# Shaping a minibinder against CGI121

The starting design is a 63-residue minibinder that lays two helices against CGI121, a fungal subunit of the EKC/KEOPS complex.

Target: MSTLETIALPHLPQHHLCVGLFKDVKNAAFLRQQLLAGNADFEYAFLDASVVISRMQFLAASFRGINDYASNRMKSHNVHSEIVFSFSPNNNIAESFRRFGISDTTQNVLAIKVLSPEMTAESVSQHLLQNIEGEPVDVSDANFAEVADQARLRKIYKLNVQTKKNAATVSKASEFKELETSILGVMALKGS

Starting design: DDDDDDDDDERRERRRRRLLRKAIKAIKRAERKAKKGGDGDPSDYVYLLLKAGAILKLFAKNN

Predicted starting complex, target first:
Amino acid sequence: MSTLETIALPHLPQHHLCVGLFKDVKNAAFLRQQLLAGNADFEYAFLDASVVISRMQFLAASFRGINDYASNRMKSHNVHSEIVFSFSPNNNIAESFRRFGISDTTQNVLAIKVLSPEMTAESVSQHLLQNIEGEPVDVSDANFAEVADQARLRKIYKLNVQTKKNAATVSKASEFKELETSILGVMALKGS
Amino acid sequence: DDDDDDDDDERRERRRRRLLRKAIKAIKRAERKAKKGGDGDPSDYVYLLLKAGAILKLFAKNN
Repeated sequence: MSTLETIALPHLPQHHLCVGLFKDVKNAAFLRQQLLAGNADFEYAFLDASVVISRMQFLAASFRGINDYASNRMKSHNVHSEIVFSFSPNNNIAESFRRFGISDTTQNVLAIKVLSPEMTAESVSQHLLQNIEGEPVDVSDANFAEVADQARLRKIYKLNVQTKKNAATVSKASEFKELETSILGVMALKGS
Repeated sequence: DDDDDDDDDERRERRRRRLLRKAIKAIKRAERKAKKGGDGDPSDYVYLLLKAGAILKLFAKNN
């Protein structure tokens, strides 16, 4: 019935995520308006899924955002904005939201909520399903691969990954994995 | 003799590429260790990758 996922974070046991991947979203403008208005009921990390390549990428950004929040090292206003910021290869907060956040025309949305002790995964899941007009799908690498824009990802992360030597021996799966690993490396070196 | 240090942008980009290659290598090593250490739980994987990245960020800061 529900395809939203609750994820426990290793080494951050007091923090769980509620995560949903939504395709063919019709109301991205409404979601964006709630964020801009500062509506506390809509404090989510809403990512444009075209720039999310895999589970590992969003988990790395979530871990870093929560870790910086818990260590009083945030650069943005709350843990959810910090997660969006943590996707970015640099330290420009406004650019991070422009590149990774939703726009009025975003068609595929990854929604991430960091659960506080007074929240339940059930209540968050219900709120997301009621307010996002789109198809909830499994939060899986296969579904990310279907909607990710690899050319845009290479541009954002400044990765001129090309089949150099032995190009004939490189499969699509290997190229995808190498892009993912490179993105994780760039995120780890953020601002360096 | 000649100083080969002509362009700060070129030097900075070469340093970035070198650090990125080291980061990628560390991430691949962490991935292999997570697979050896158990059932390949994605949660352990994320921890190992972020731990490796934190170490490399400190290395980048000190260089």

The binder's first helix rests Leu20, Ala23, Ile24 and Ile27 along the target helix spanning Thr181 to Leu189, while binder Glu31 forms a salt bridge with target Lys177. The second helix sets Tyr45, Val46 and Leu50 against target Met56, Leu59 and Phe63, and Tyr47 against target His11.

All structures and binding effects here come from a prediction model, not from laboratory measurement. Each variant is compared with the working design, the best so far, and every replacement is in the binder.

## 1. What do Leu20Met, Tyr45Trp and Tyr47Asp do?

Predicted binding is weaker, so the starting design stays. Met20 keeps the leucine's contacts and adds target Ser182, and Trp45 still lies on target Met56. Asp47, however, loses the tyrosine's contact with target His11. That short side chain may be the cost, though three simultaneous changes leave the cause open.

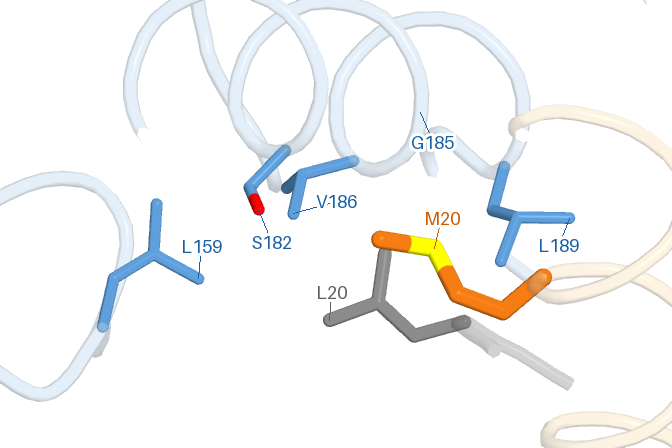
Leu20Met near target Ser182, Gly185, Val186 and Leu189, with the old side chain gray, the new one orange and target residues blue. Only one of the repeated predictions is pictured each time, with dashes for its possible hydrogen bonds; some don't hold up in repeat predictions, and the text doesn't count them.

## 2. How do Leu19Tyr, Ala23Ser and Tyr45Val fare?

They are predicted to be neutral and are not kept. Ser23 adds a hydrogen bond to the backbone of target Gly185, Tyr19 only grazes target Leu189 as leucine did, and Val45 still meets target Met56. An extra hydrogen bond need not pay, since polar groups give up water to form it.

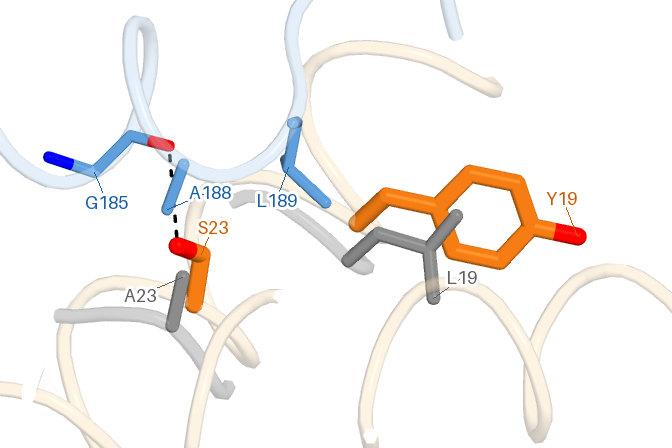
Ala23Ser and Leu19Tyr beside target Gly185, Ala188 and Leu189.

## 3. What follows from Ser43Glu, Leu49Ile and Leu50Val?

This variant ranks better and becomes the working design. Where Ser43 touched target Pro10, the longer Glu43 reaches target Arg55, Met56 and Leu59, forming a salt bridge with the arginine. Ile49 and Val50 keep their predecessors' contacts with target Leu184 and Phe63. Either the added reach or a better hydrophobic fit could explain the gain.

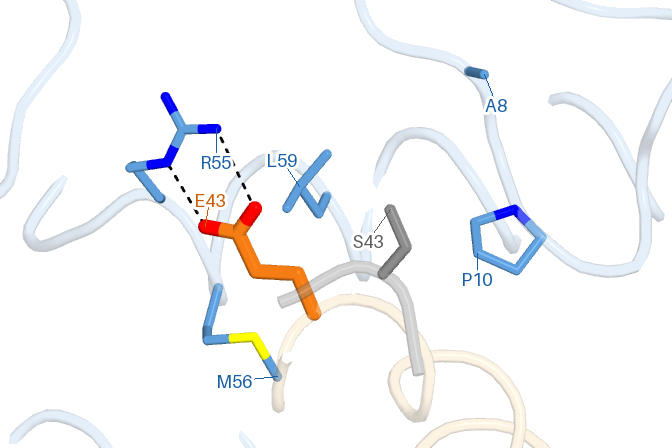
Ser43Glu among target Pro10, Arg55, Met56 and Leu59.

## 4. What happens with Tyr45Ile and Lys57Ile?

Predicted binding is much weaker, and both are dropped. Ile45 picks up target Met56. Ile57 escapes the like charge of target Arg64 and lies on target Ala188 and Leu189, but gives up lysine's hydrogen bond to the backbone of target Lys190. Binder Glu43 also shifts toward target Ile7 and Pro10. These mixed changes do not readily explain so large a loss.

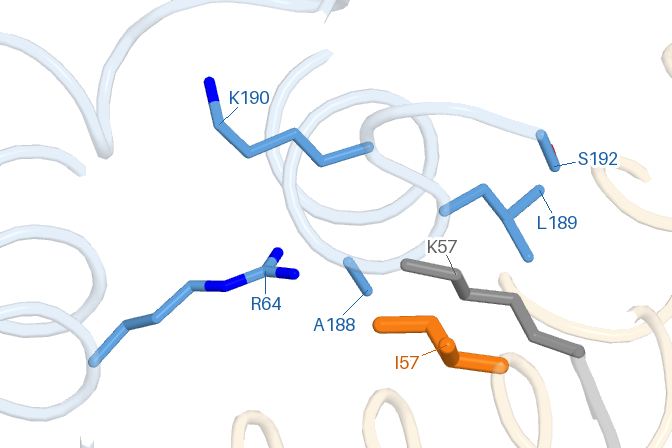
Lys57Ile near target Arg64, Ala188, Leu189 and Lys190.

## 5. Where do Tyr47Met and Lys57Leu lead?

The model finds this variant less likely to bind, and it is set aside. Met47 keeps target Phe63 and gains Pro10, but loses the tyrosine's packing and hydrogen bond with target His11, a possible cause. Leu57 trades its backbone hydrogen bond for nonpolar contact with target Ala188 and Leu189.

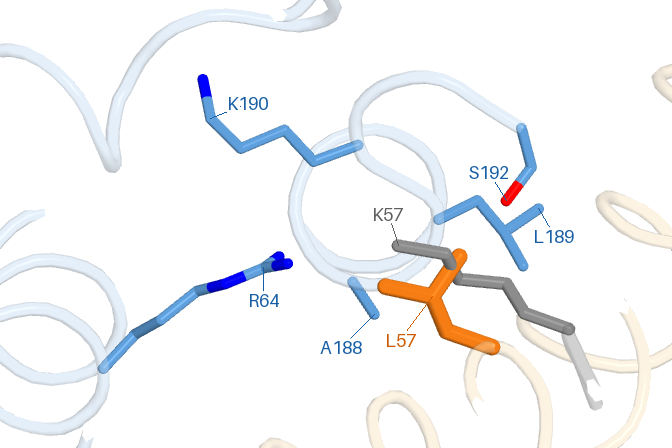
Lys57Leu near target Arg64, Ala188, Leu189 and Lys190.

## 6. What is the effect of Ile27Ser and Val50Asp?

The pair is predicted to be strongly deleterious and is discarded. The model can no longer place the binder reliably. Ile27 covered target Thr181 and Leu184, and Val50 covered target Phe63, so each helix loses a hydrophobic contact. Burying a charge beside phenylalanine is probably costly, but the two effects cannot be separated.

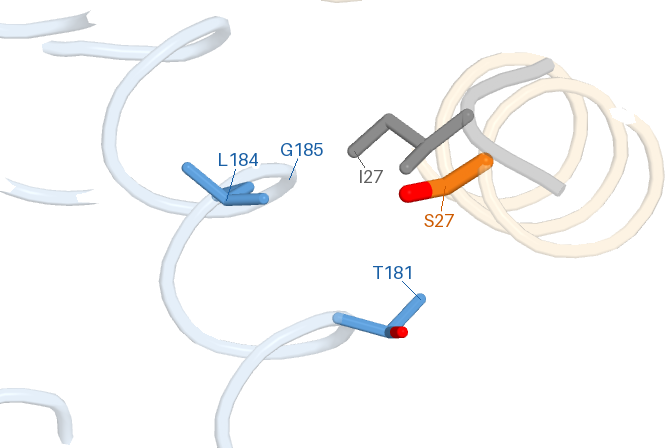
Ile27Ser with target Thr181, Leu184 and Gly185.

## 7. How about Val46Pro, Leu56Ala and Lys57Arg?

The variant ranks worse, leaving the working design unchanged. Val46 touched target Met56, Leu59, Ala60 and Phe63, whereas proline, which can also distort a helix, retains only Leu59 and Phe63. Ala56 settles on target Leu189. Arg57 remains near the like charge of target Arg64 without lysine's hydrogen bond, and binder Glu43 loses its salt bridge.

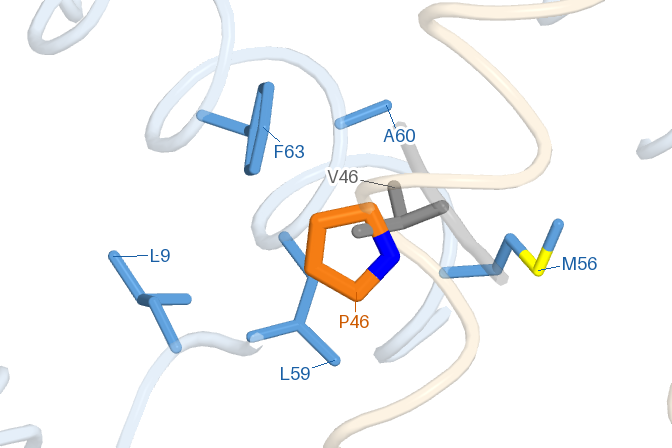
Val46Pro facing target Met56, Leu59, Ala60 and Phe63.

## 8. What comes of Glu43Ala and Tyr47Glu?

The pair is predicted to be harmless, with no gain, and is not adopted. Ala43 gives up the salt bridge to target Arg55, suggesting that the bridge is dispensable. Glu47 preserves the tyrosine's hydrogen bond to target His11 and its packing on His11 and Phe63. Reach and a polar tip may matter more here than an aromatic ring.

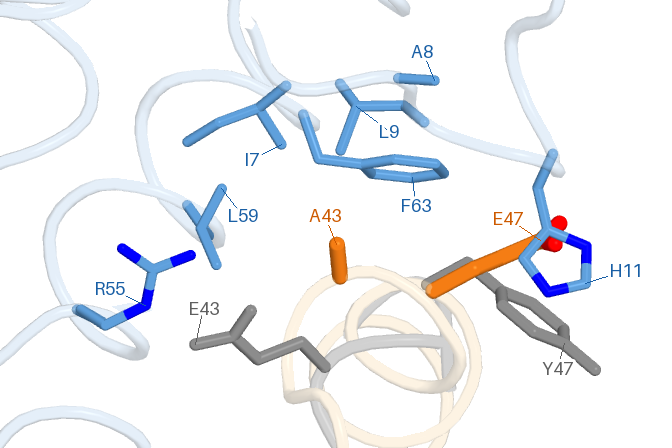
Glu43Ala and Tyr47Glu with target His11, Arg55, Leu59 and Phe63.

## 9. How does the model judge Pro42Trp and Ile49His?

This variant is far less likely to bind, by the model, and is dropped. Trp42 reaches target Ile7 and Leu59, where proline only brushed Met56. His49 keeps target Leu184 and adds a hydrogen bond to its backbone. Yet the binder shifts, and its Glu43 leaves target Arg55 and Met56. The larger rings may not fit the original arrangement.

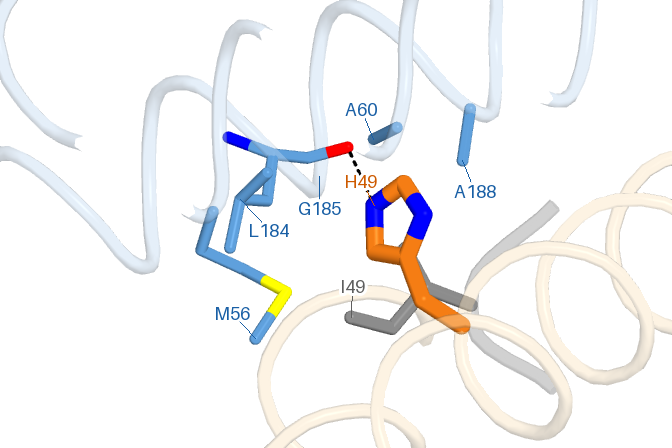
Ile49His near target Met56, Ala60, Leu184 and Ala188.

## 10. What results from Leu19Arg, Glu31Arg and Leu56Phe?

They are predicted to be harmful and are not retained. Arg31 exchanges the salt bridge with target Lys177 for one with target Glu180, plus a hydrogen bond to target Thr181. Arg19 loosens its contact with target Leu189, and Phe56 finds no lasting partner. Lost packing may outweigh the new polar contacts.

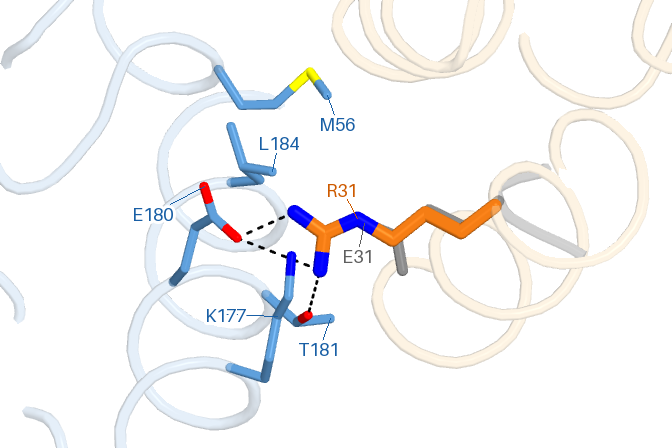
Glu31Arg among target Lys177, Glu180 and Thr181.

## 11. What do Leu19Asp, Pro42Val and Asp44Ser bring?

Predicted binding weakens, so the working design stands. Asp19 puts a charge against hydrophobic target Leu189, Val42 merely skims target Met56 and Leu59, and Ser44 loses a faint contact with target Pro10. Binder Glu43 also leaves target Arg55. No single change clearly accounts for the result.

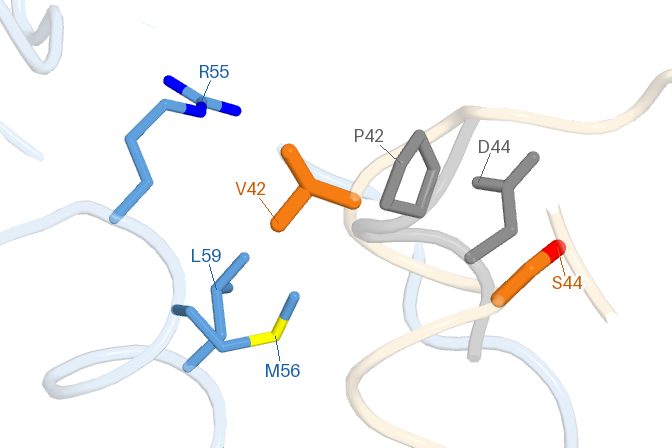
Pro42Val and Asp44Ser near target Arg55, Met56 and Leu59, with the old binder laid onto the new pose.

## 12. How do Ala23Met and Ala54Lys compare?

They are predicted to be beneficial, and both enter the working design. Met23 keeps target Gly185 and Leu189 and extends to Ala188. Glycine has no side chain, so it leaves room that a flexible methionine can plausibly fill. Lys54 forms a salt bridge with target Asp68 that alanine could not, despite lying near target Arg73. Either or both may contribute.

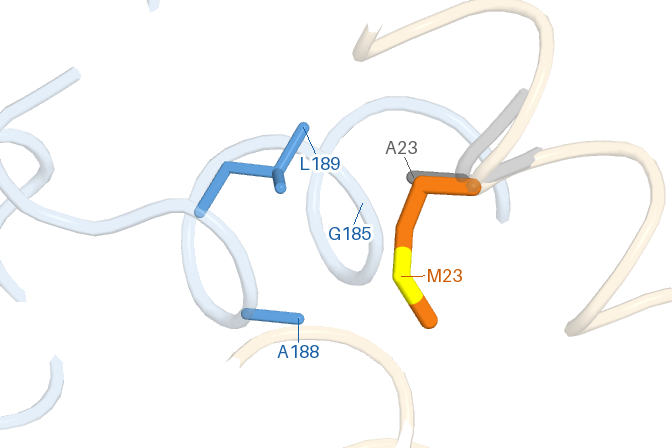
Ala23Met over target Gly185, Ala188 and Leu189.

## 13. What changes with Tyr47Val and Lys51Gln?

The variant ranks much worse and is set aside. Val47 still touches target His11 and Phe63, and neither residue at position 51 has a stable partner. Nearby, binder Pro42 and Ile49 lose target Met56, and binder Val46 loses target Phe63. The shorter valine may seat the helix less well, although the contacts only partly explain the drop.

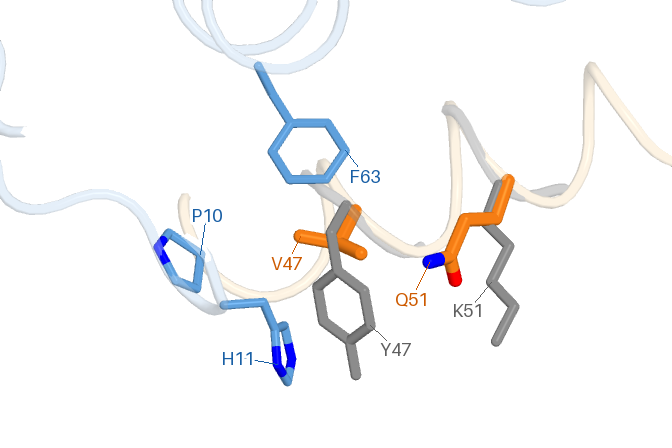
Tyr47Val and Lys51Gln with target Pro10, His11 and Phe63.

## 14. What is the outcome of Leu20His, Gly37Thr and Lys57Ile?

Predicted binding is stronger, and all three join the working design. His20 gives up target Leu189, keeps Gly185 and Val186, and gains a hydrogen bond to the backbone of target Ser182. Ile57 lies on target Leu189 and Ser192, shedding both lysine's hydrogen bond and the like-charge pairing with target Arg64. Thr37 has no consistent target contact. Lys57Ile also appeared in variant 4, so its value may depend on its companions.

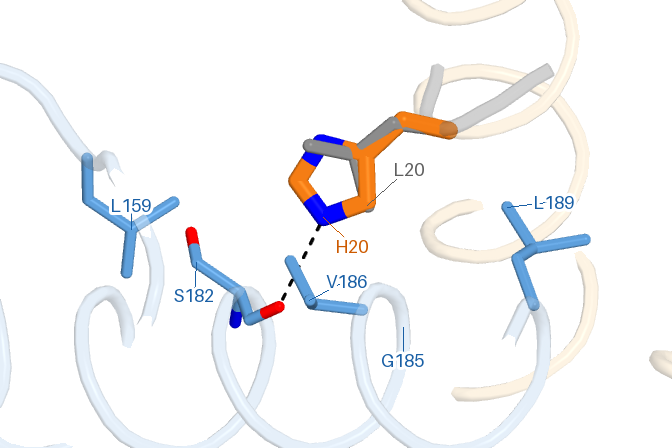
Leu20His beside target Ser182, Gly185, Val186 and Leu189.

## 15. How do Leu19Tyr, Glu43His and Asp44Glu turn out?

They are predicted to be very harmful and are left behind. Tyr19 keeps target Leu189. Glu43 by now touches only target Ile7, while His43 adds target Pro10, Leu59 and a hydrogen bond to the Ala8 backbone. Glu44 gains a hydrogen bond to target His11. However, binder Lys54 loses target Asp68 and binder Val50 loses target Arg64, so gains at one end of the helix may cost contacts at the other.

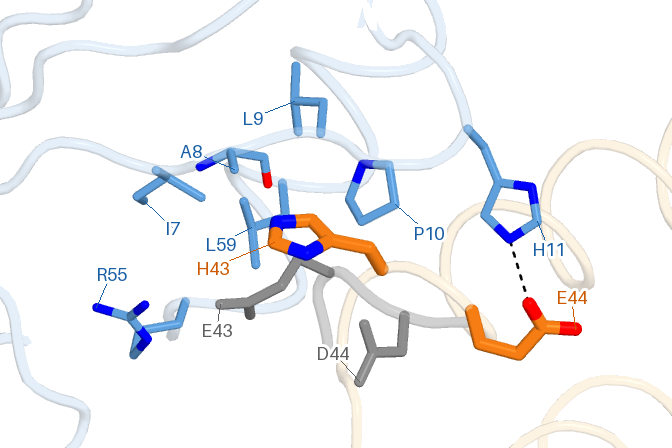
Glu43His and Asp44Glu near target Ile7, Ala8, Pro10, His11 and Leu59.

## 16. What about Asp39Asn, Asp41Ser and Tyr45Ile?

This variant ranks worse and is not kept. Loop positions 39 and 41 make no stable target contact before or after, and Ile45 meets target Met56 as tyrosine did. Binder Ile49 loses target Met56, and binder Val50 loses target Arg64. The cause is unclear, though both variants containing Tyr45Ile rank lower.

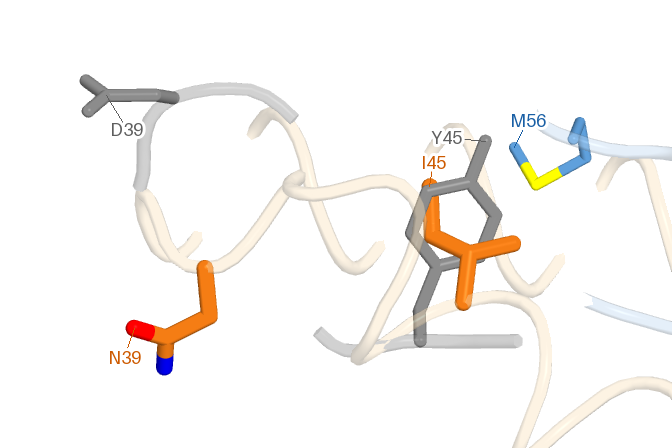
Tyr45Ile and Asp39Asn with target Met56.

## The resulting design

Variant 14 is the best overall, ranking far better than the start with a confidently predicted interface. It carries Leu20His, Ala23Met, Gly37Thr, Ser43Glu, Leu49Ile, Leu50Val, Ala54Lys and Lys57Ile.

Final design: DDDDDDDDDERRERRRRRLHRKMIKAIKRAERKAKKTGDGDPEDYVYLIVKAGKILILFAKNN

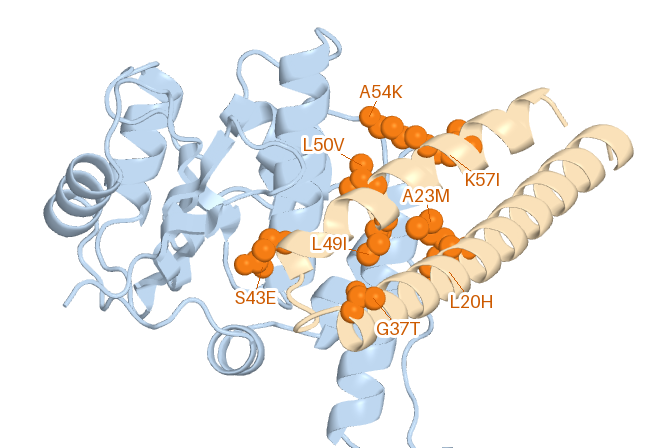
The whole final complex, with the target pale blue, the binder pale orange and side chains that differ from the start as orange spheres.

## What does this target want from a binder?

The predictions favor two mostly hydrophobic helical faces with polar contacts at their edges. On the binder's first helix, Met23, Ile24 and Ile27 cover the target from Thr181 to Leu189, with His20 bonding to its backbone. On the second, compact Val46, Ile49 and Val50 cover target Met56, Leu59 and Phe63, while Ile57 meets target Leu189.

At the edges, the favored design pairs binder Glu31 with target Lys177 and binder Lys54 with target Asp68. Binder position 47 appears to need a long side chain with a polar tip, tyrosine or glutamate, facing target His11.

The predictions argue against polar residues at binder positions 27 and 50 together, proline at 46, and large rings at 42 and 49 together. Because replacements come in groups, these preferences are inferences. Across them, the model favors preserving the fit of both helices over adding hydrogen bonds that disturb it.